The target is the minor tail protein of Betterkatzvirus.

Target sequence: MTNHEGHQNVTPDVSAVTLTTTYTQPSDGWPLAALDAFGIAFAPATVTITASADTTGKIEVLPVVAVTGHIGDQAVTTSASIDALPPYVLELVEHAKLAAAHALAVA

Starting minibinder sequence: PLYYAIWLLYRRKNIRVIMELIKRKIRSGELSIEQFERGMERFLRAAREFVRKHPEDEEIYKELREAFRRLYEEVRN

Here is the predicted structure of the unmutated complex.
Amino acid sequence: MTNHEGHQNVTPDVSAVTLTTTYTQPSDGWPLAALDAFGIAFAPATVTITASADTTGKIEVLPVVAVTGHIGDQAVTTSASIDALPPYVLELVEHAKLAAAHALAVA
Amino acid sequence: PLYYAIWLLYRRKNIRVIMELIKRKIRSGELSIEQFERGMERFLRAAREFVRKHPEDEEIYKELREAFRRLYEEVRN
Repeated sequence: MTNHEGHQNVTPDVSAVTLTTTYTQPSDGWPLAALDAFGIAFAPATVTITASADTTGKIEVLPVVAVTGHIGDQAVTTSASIDALPPYVLELVEHAKLAAAHALAVA
Repeated sequence: PLYYAIWLLYRRKNIRVIMELIKRKIRSGELSIEQFERGMERFLRAAREFVRKHPEDEEIYKELREAFRRLYEEVRN
């Protein structure tokens, strides 16, 4: 009996989505193979990119990308500005933008 | 290509971490000078091959060569 007075049966209109995407690289690529000559393991690293999309078609990414990983047993973490990234990282930025746009479209 | 995003973002910091780990292994006896020479040669060759495909990374290759040269001089005395 409480449904009609105390509940909203309305699907909210989503006007924007913010999506954080984490990309993990395989452990078997260069320079990992070269480091094993010294007995140094390089654990898989992650790149985390946050993008938002809205219904006006505006797509933005946070200007800072976080990168984490390990060299041997030492954890390394750094942040980089989007505009300082090399072109092959920008492919991940484009993927993150498209993922945010898709998430909005299916919301 | 993703590996180079990691290396480029950590360029100088990663080189320093790698050199310090190698130096500790040499001083502890885990790694002989001959093993270091062989490993250095292999690592620089792999890095050079990668830079041929990614010429924007030529600067970090030069820094890596210089870091290895300095470490080699430091440990062979």

All structures and binding effects described here are model predictions and should not be taken as experimental findings.

## Round 1: A5L/F36S/G39Q

If the binder takes on A5L/F36S/G39Q, its engagement with the target will likely be impaired. In the starting design, binder A5 rests on target Y88, while binder F36 and, marginally, G39 meet target F38. Serine may remove useful aromatic packing, but the variant cannot be placed reliably. The starting design remains the parent sequence.

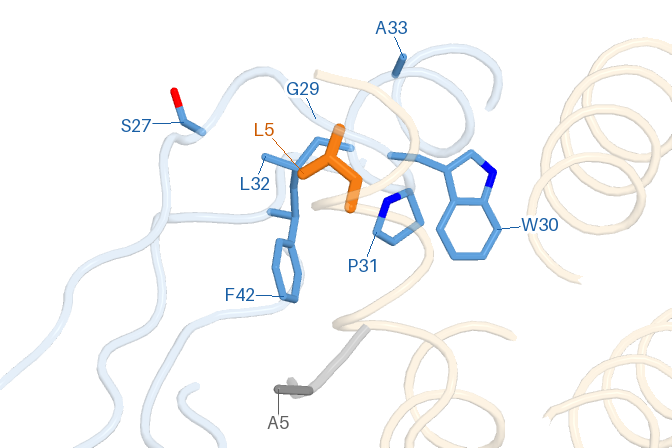
A5L overlaid on the parent pose near target W30, P31 and L32, with the old side chain gray, the new one orange and target residues blue. Each close-up shows one of several predicted models, with close polar atoms joined by dashes; some don't hold up in repeat predictions, and the text doesn't count them.

## Round 2: I6M/L9A/R42Q

The combination I6M/L9A/R42Q seems to hurt predicted binding. In the parent, binder L9 contacts target L85, and binder R42 hydrogen-bonds to the backbone of target A33. Shorter side chains could forfeit both interactions, although no dependable structure confirms this.

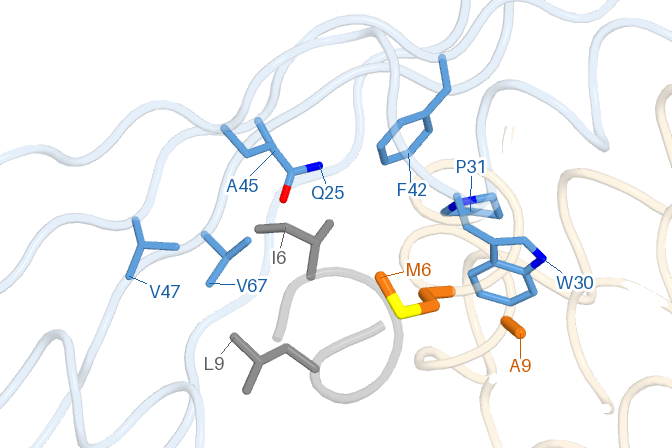
I6M/L9A overlaid on the parent pose near target Q25, W30 and V67.

## Round 3: E20K

With E20K, the binder is predicted to bind about as tightly. Binder E20 has no stable contact, whereas lysine grazes target Q74. A salt bridge also forms between binder R24 and target D73, but brings no evident advantage, and the parent sequence is kept.

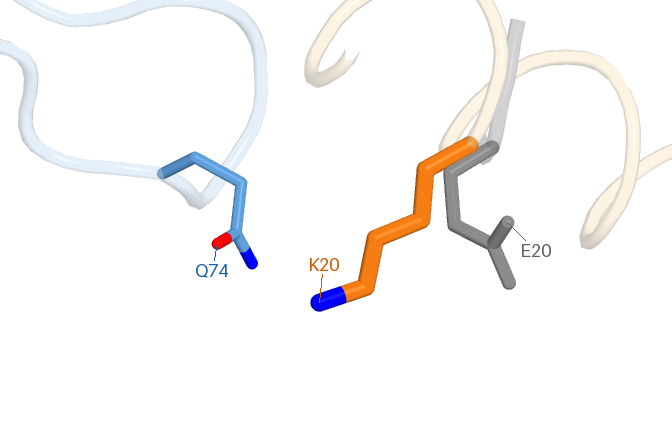
E20K beside target Q74.

## Round 4: I18V/R24H/K25R

I18V/R24H/K25R appears detrimental to modelled binding. Binder I18 originally lies against target L35 and I71, and binder K25 against target F38. The smaller valine may underfill its hydrophobic site, but the pose is uncertain and the other substitutions could contribute.

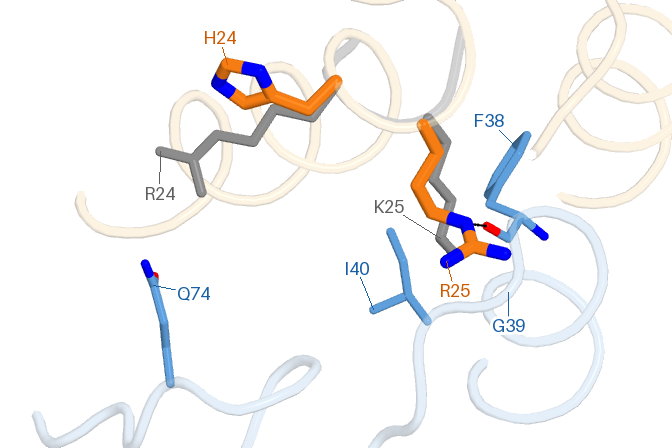
R24H/K25R with target F38, G39, I40 and Q74.

## Round 5: W7Y

If the binder takes on W7Y, its engagement will likely be preserved. Binder W7 lacks a steady partner, while the smaller tyrosine reaches target P86. The added contact apparently counts for little, and the substitution is not carried forward.

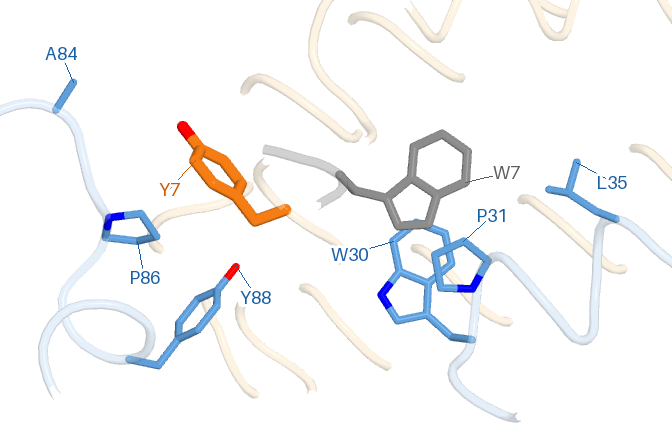
W7Y near target A84, P86 and Y88.

## Round 6: V17F/A47T

V17F/A47T seems not to matter for predicted binding. Binder position 17 still meets target I71 and Q74, and binder position 47 still meets target W30, although binder L21 loses target I71. The larger side chains keep the same partners, and neither is retained.

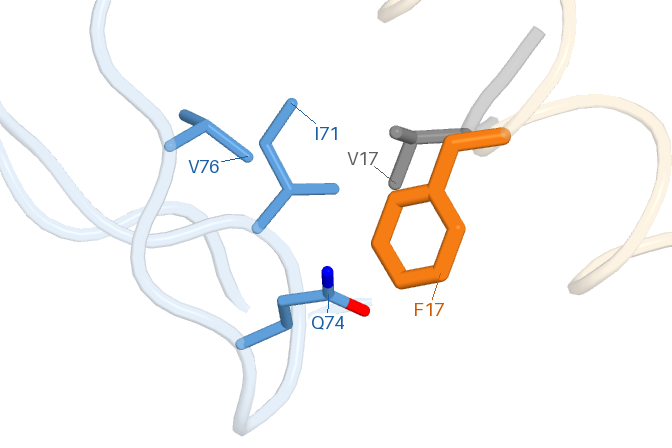
V17F with target I71, Q74 and V76.

## Round 7: Y4L/L9S/K25T

With Y4L/L9S/K25T, the binder is expected to bind far less tightly. Short polar residues replace binder L9 and K25, which lean on target L85 and F38, respectively. Lost nonpolar packing is a plausible cause, though the variant yields no trustworthy pose.

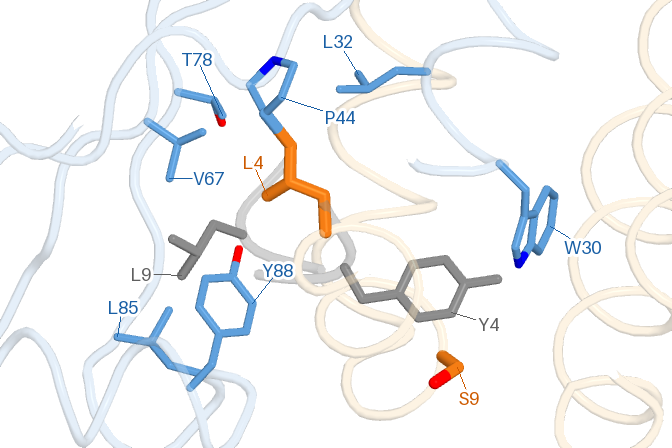
Y4L/L9S near target W30, L85 and Y88.

## Round 8: I22W

I22W appears highly detrimental to computed binding. Binder I22, in the second helix, sits against target F38, and with tryptophan there the complex is no longer well defined. Since this substitution is made alone, it suggests that the position has little room for a bulky ring.

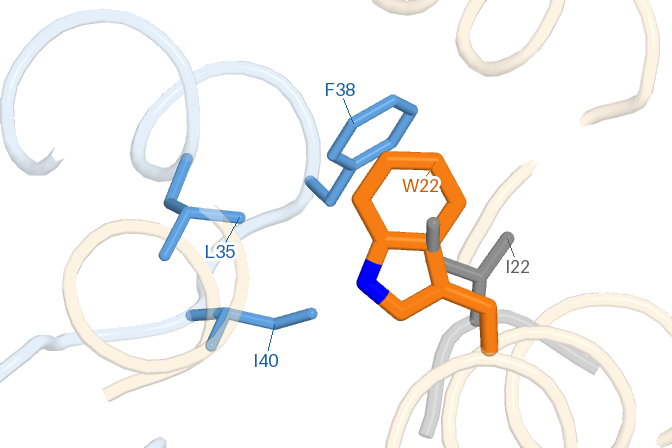
I22W overlaid on the parent pose near target L35, F38 and I40.

## Round 9: P1N/Y10M

If the binder adopts P1N/Y10M, its engagement will likely stay much the same. Binder Y10 contacts target V67 and T78, whereas methionine finds no lasting partner. The pose shifts, and binder R24 forms a salt bridge with target D73, perhaps offsetting the loss. The parent sequence is unchanged.

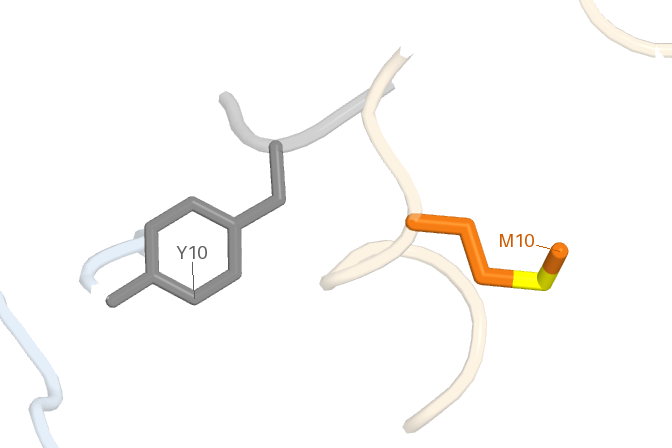
Y10M, with the old binder overlaid on the new pose and no target residue close enough to draw.

## Round 10: L2E/A5L/W7Y

L2E/A5L/W7Y seems to help predicted binding, and the variant becomes the parent sequence. The pose shifts: binder position 2 moves from target L92 to A33, and binder position 5 from target Y88 to L32. Binder Y7 now meets target A84, while binder Y4 settles against target A84, L85 and P86.

The gain may come from this reseating of the first helix. No single substitution can be credited, as W7Y is neutral alone and A5L also belongs to the unfavorable set of round 1.

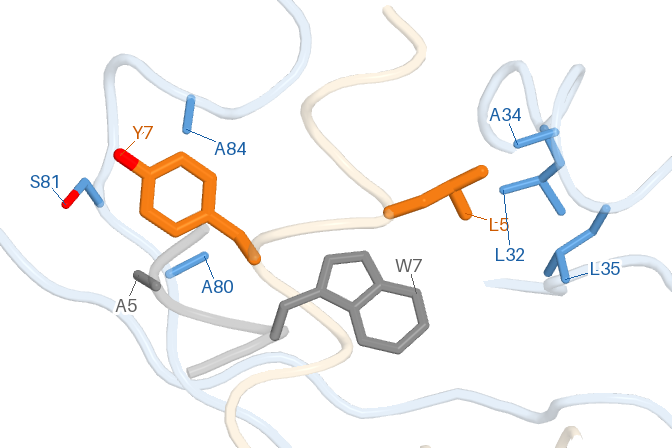
A5L/W7Y near target L32, L35 and A84, with the old binder overlaid on the new pose.

## Round 11: Y4V/I18Y

With Y4V/I18Y, the binder is predicted to bind less tightly than its new parent. Valine removes the binder ring that touches target P31, A84, L85 and P86, while tyrosine at binder position 18 may crowd target L35 and I71. The pose is unresolved, and either change could be responsible.

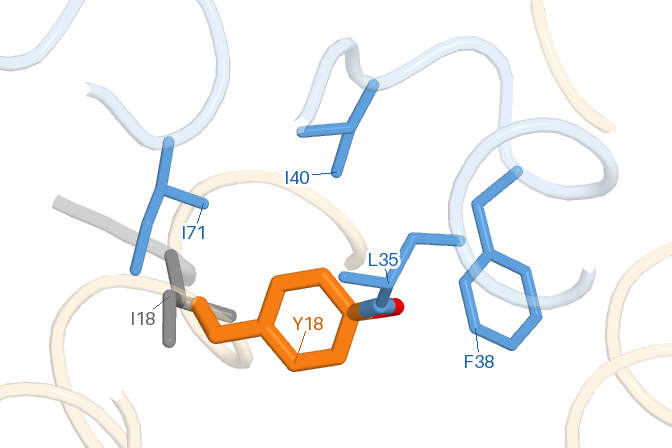
I18Y with target L35, F38, I40 and I71.

## Round 12: L5M/L21A/I22R

L5M/L21A/I22R appears severely detrimental to modelled binding. In the parent, binder L5, L21 and I22 contact target L32, I71 and F38, respectively. A long, charged arginine may suit the last site poorly, echoing round 8, but the combined changes and an uncertain pose leave this an inference.

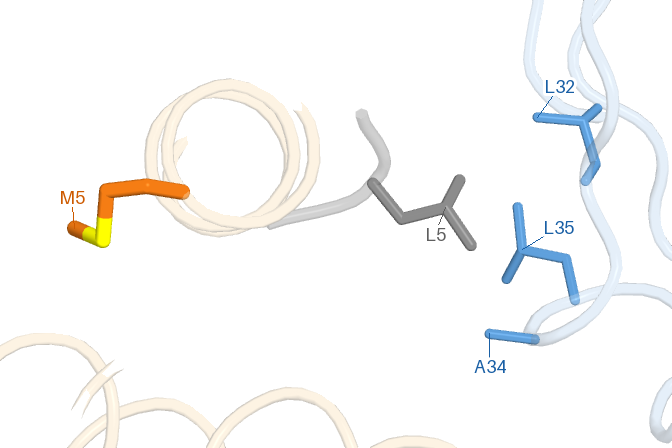
L5M overlaid on the parent pose near target L32, A34 and L35.

## Round 13: L5M/V17H

If the binder takes on L5M/V17H, its engagement will likely be weakened. Methionine may fit target L32 less well than binder L5 does, or polar histidine may be a poor replacement for binder V17 beside target Q74. No reliable structure distinguishes these explanations.

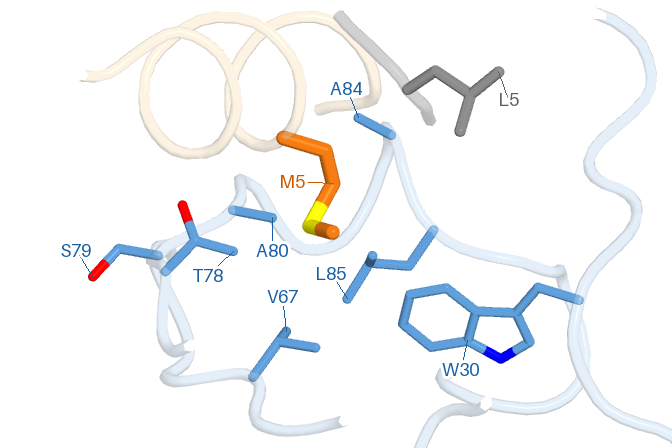
L5M overlaid on the parent pose near target W30, T78 and L85.

## Round 14: Y4F

Y4F seems to help computed binding and enters the parent sequence. Binder Y4 lies against target P31, A84, L85 and P86. Phenylalanine keeps target A84 and L85 and reaches target W30, L32, F42, V67, T78 and A80. Removing the hydroxyl probably lets the ring enter this largely hydrophobic pocket without burying a polar group. Binder N14 also gains a hydrogen bond to the backbone of target T77.

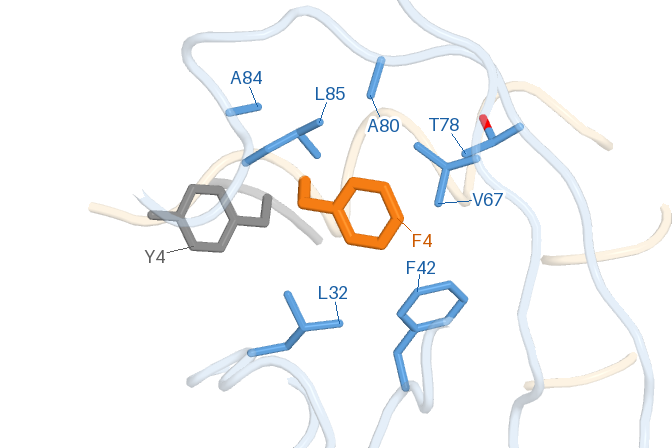
Y4F among target F42, V67, T78 and L85.

## Round 15: E20K/L21E

With E20K/L21E, the binder is predicted to bind more tightly, and both substitutions are carried forward. Binder K20 rests on target Q74, where glutamate has no steady contact. Binder E21 keeps leucine's partners, target I40 and I71, presumably through its methylene groups, and binder L8 gains target L32. E20K alone is neutral on an earlier parent, so the benefit cannot be assigned to either substitution.

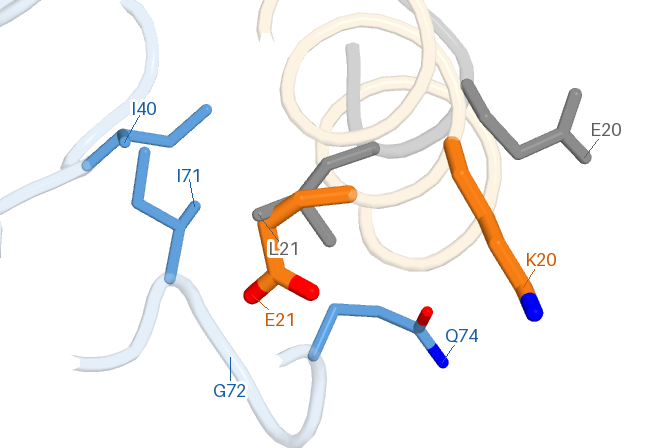
E20K/L21E with target I40, I71, G72 and Q74.

## Round 16: F43M

F43M appears inconsequential for modelled binding. Binder F43 contacts target A34 and L35, whereas methionine contacts target A34 and F38. One hydrophobic arrangement seems to stand in for another, and the parent sequence keeps phenylalanine.

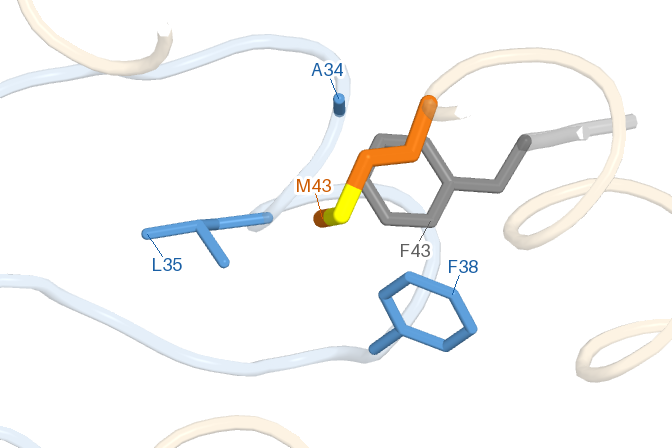
F43M with target A34, L35 and F38.

## Round 17: K13I

If the binder takes on K13I, its engagement will likely be greatly impaired. Binder K13 hydrogen-bonds to the backbone of target A75, but isoleucine, whose side chain has no donor, makes no stable contact. The bond from binder R11 to target T77 also disappears. Polar anchoring along this strand thus seems important, and a bond gained between binder R42 and target A33 does not compensate.

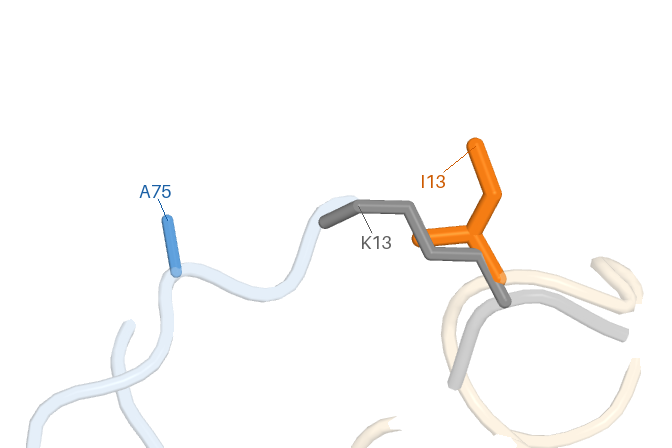
K13I beside target A75.

## Round 18: E2L/F4Y/E21L

E2L/F4Y/E21L seems to hurt predicted binding badly. These reversions return a hydroxyl to the binder ring lodged among target W30, F42 and V67, which round 14 suggests is unfavorable. The variant has no well-defined pose, and the restored leucines may add to the loss.

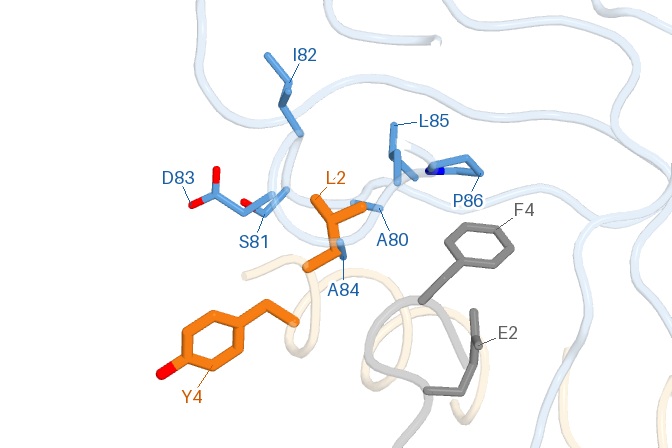
E2L/F4Y overlaid on the parent pose near target A80, A84 and L85.

## Round 19: Y7I/G39F/M40H

With Y7I/G39F/M40H, the binder is expected to bind much less tightly. Binder Y7 lies across target S79, A80, S81 and A84 and makes a backbone hydrogen bond with target T78. Isoleucine may cover this surface poorly, while phenylalanine at binder position 39 could crowd target A37 and F38. Without a reliable pose, both explanations remain tentative.

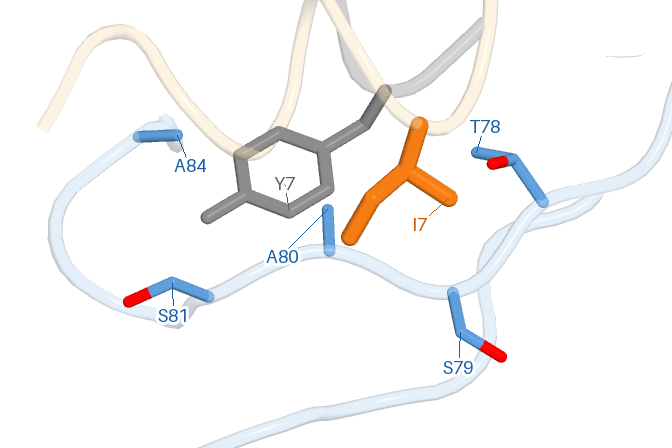
Y7I overlaid on the parent pose near target T78, S79, A80 and S81.

## The resulting design and the target's preferences

The best design is that of round 15, which carries L2E/Y4F/A5L/W7Y/E20K/L21E. It is predicted to bind far better than the starting design, through a confidently modelled interface.

Final sequence: PEYFLIYLLYRRKNIRVIMKEIKRKIRSGELSIEQFERGMERFLRAAREFVRKHPEDEEIYKELREAFRRLYEEVRN

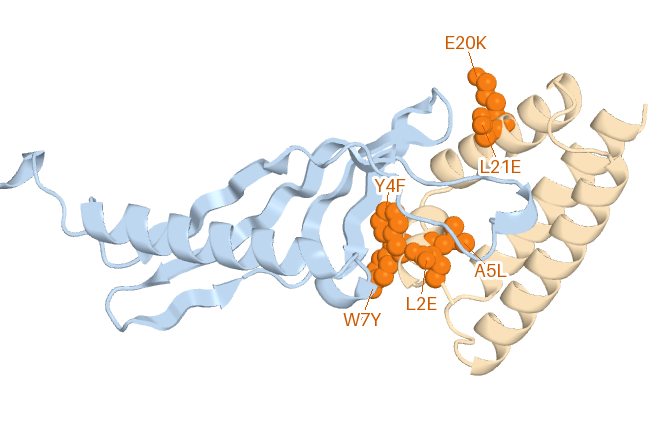
The final complex, with the target pale blue, the binder pale orange and side chains that differ from the start as orange spheres.

In the binder's first helix, the predictions favor phenylalanine over tyrosine at position 4, in the pocket formed by target W30, F42, V67 and L85. Binder L5 and L8 supply aliphatic packing against target L32, and binder Y7 spreads its ring over target S79 to S81. Along the target strand from A75 to T77, they favor hydrogen-bonding side chains at binder R11, K13 and N14, with direct evidence for K13.

Farther along, binder V17, I18 and I22 cover the hydrophobic patch of target L35, F38, I40 and I71, with binder L31, F36 and F68 also surrounding target F38. The binder's charged K20 and E21 are favored together, and its position 43 accepts phenylalanine or methionine. The predictions argue most clearly against a ring hydroxyl at binder position 4, a nonpolar replacement such as isoleucine at 13, and a side chain as bulky as tryptophan at 22.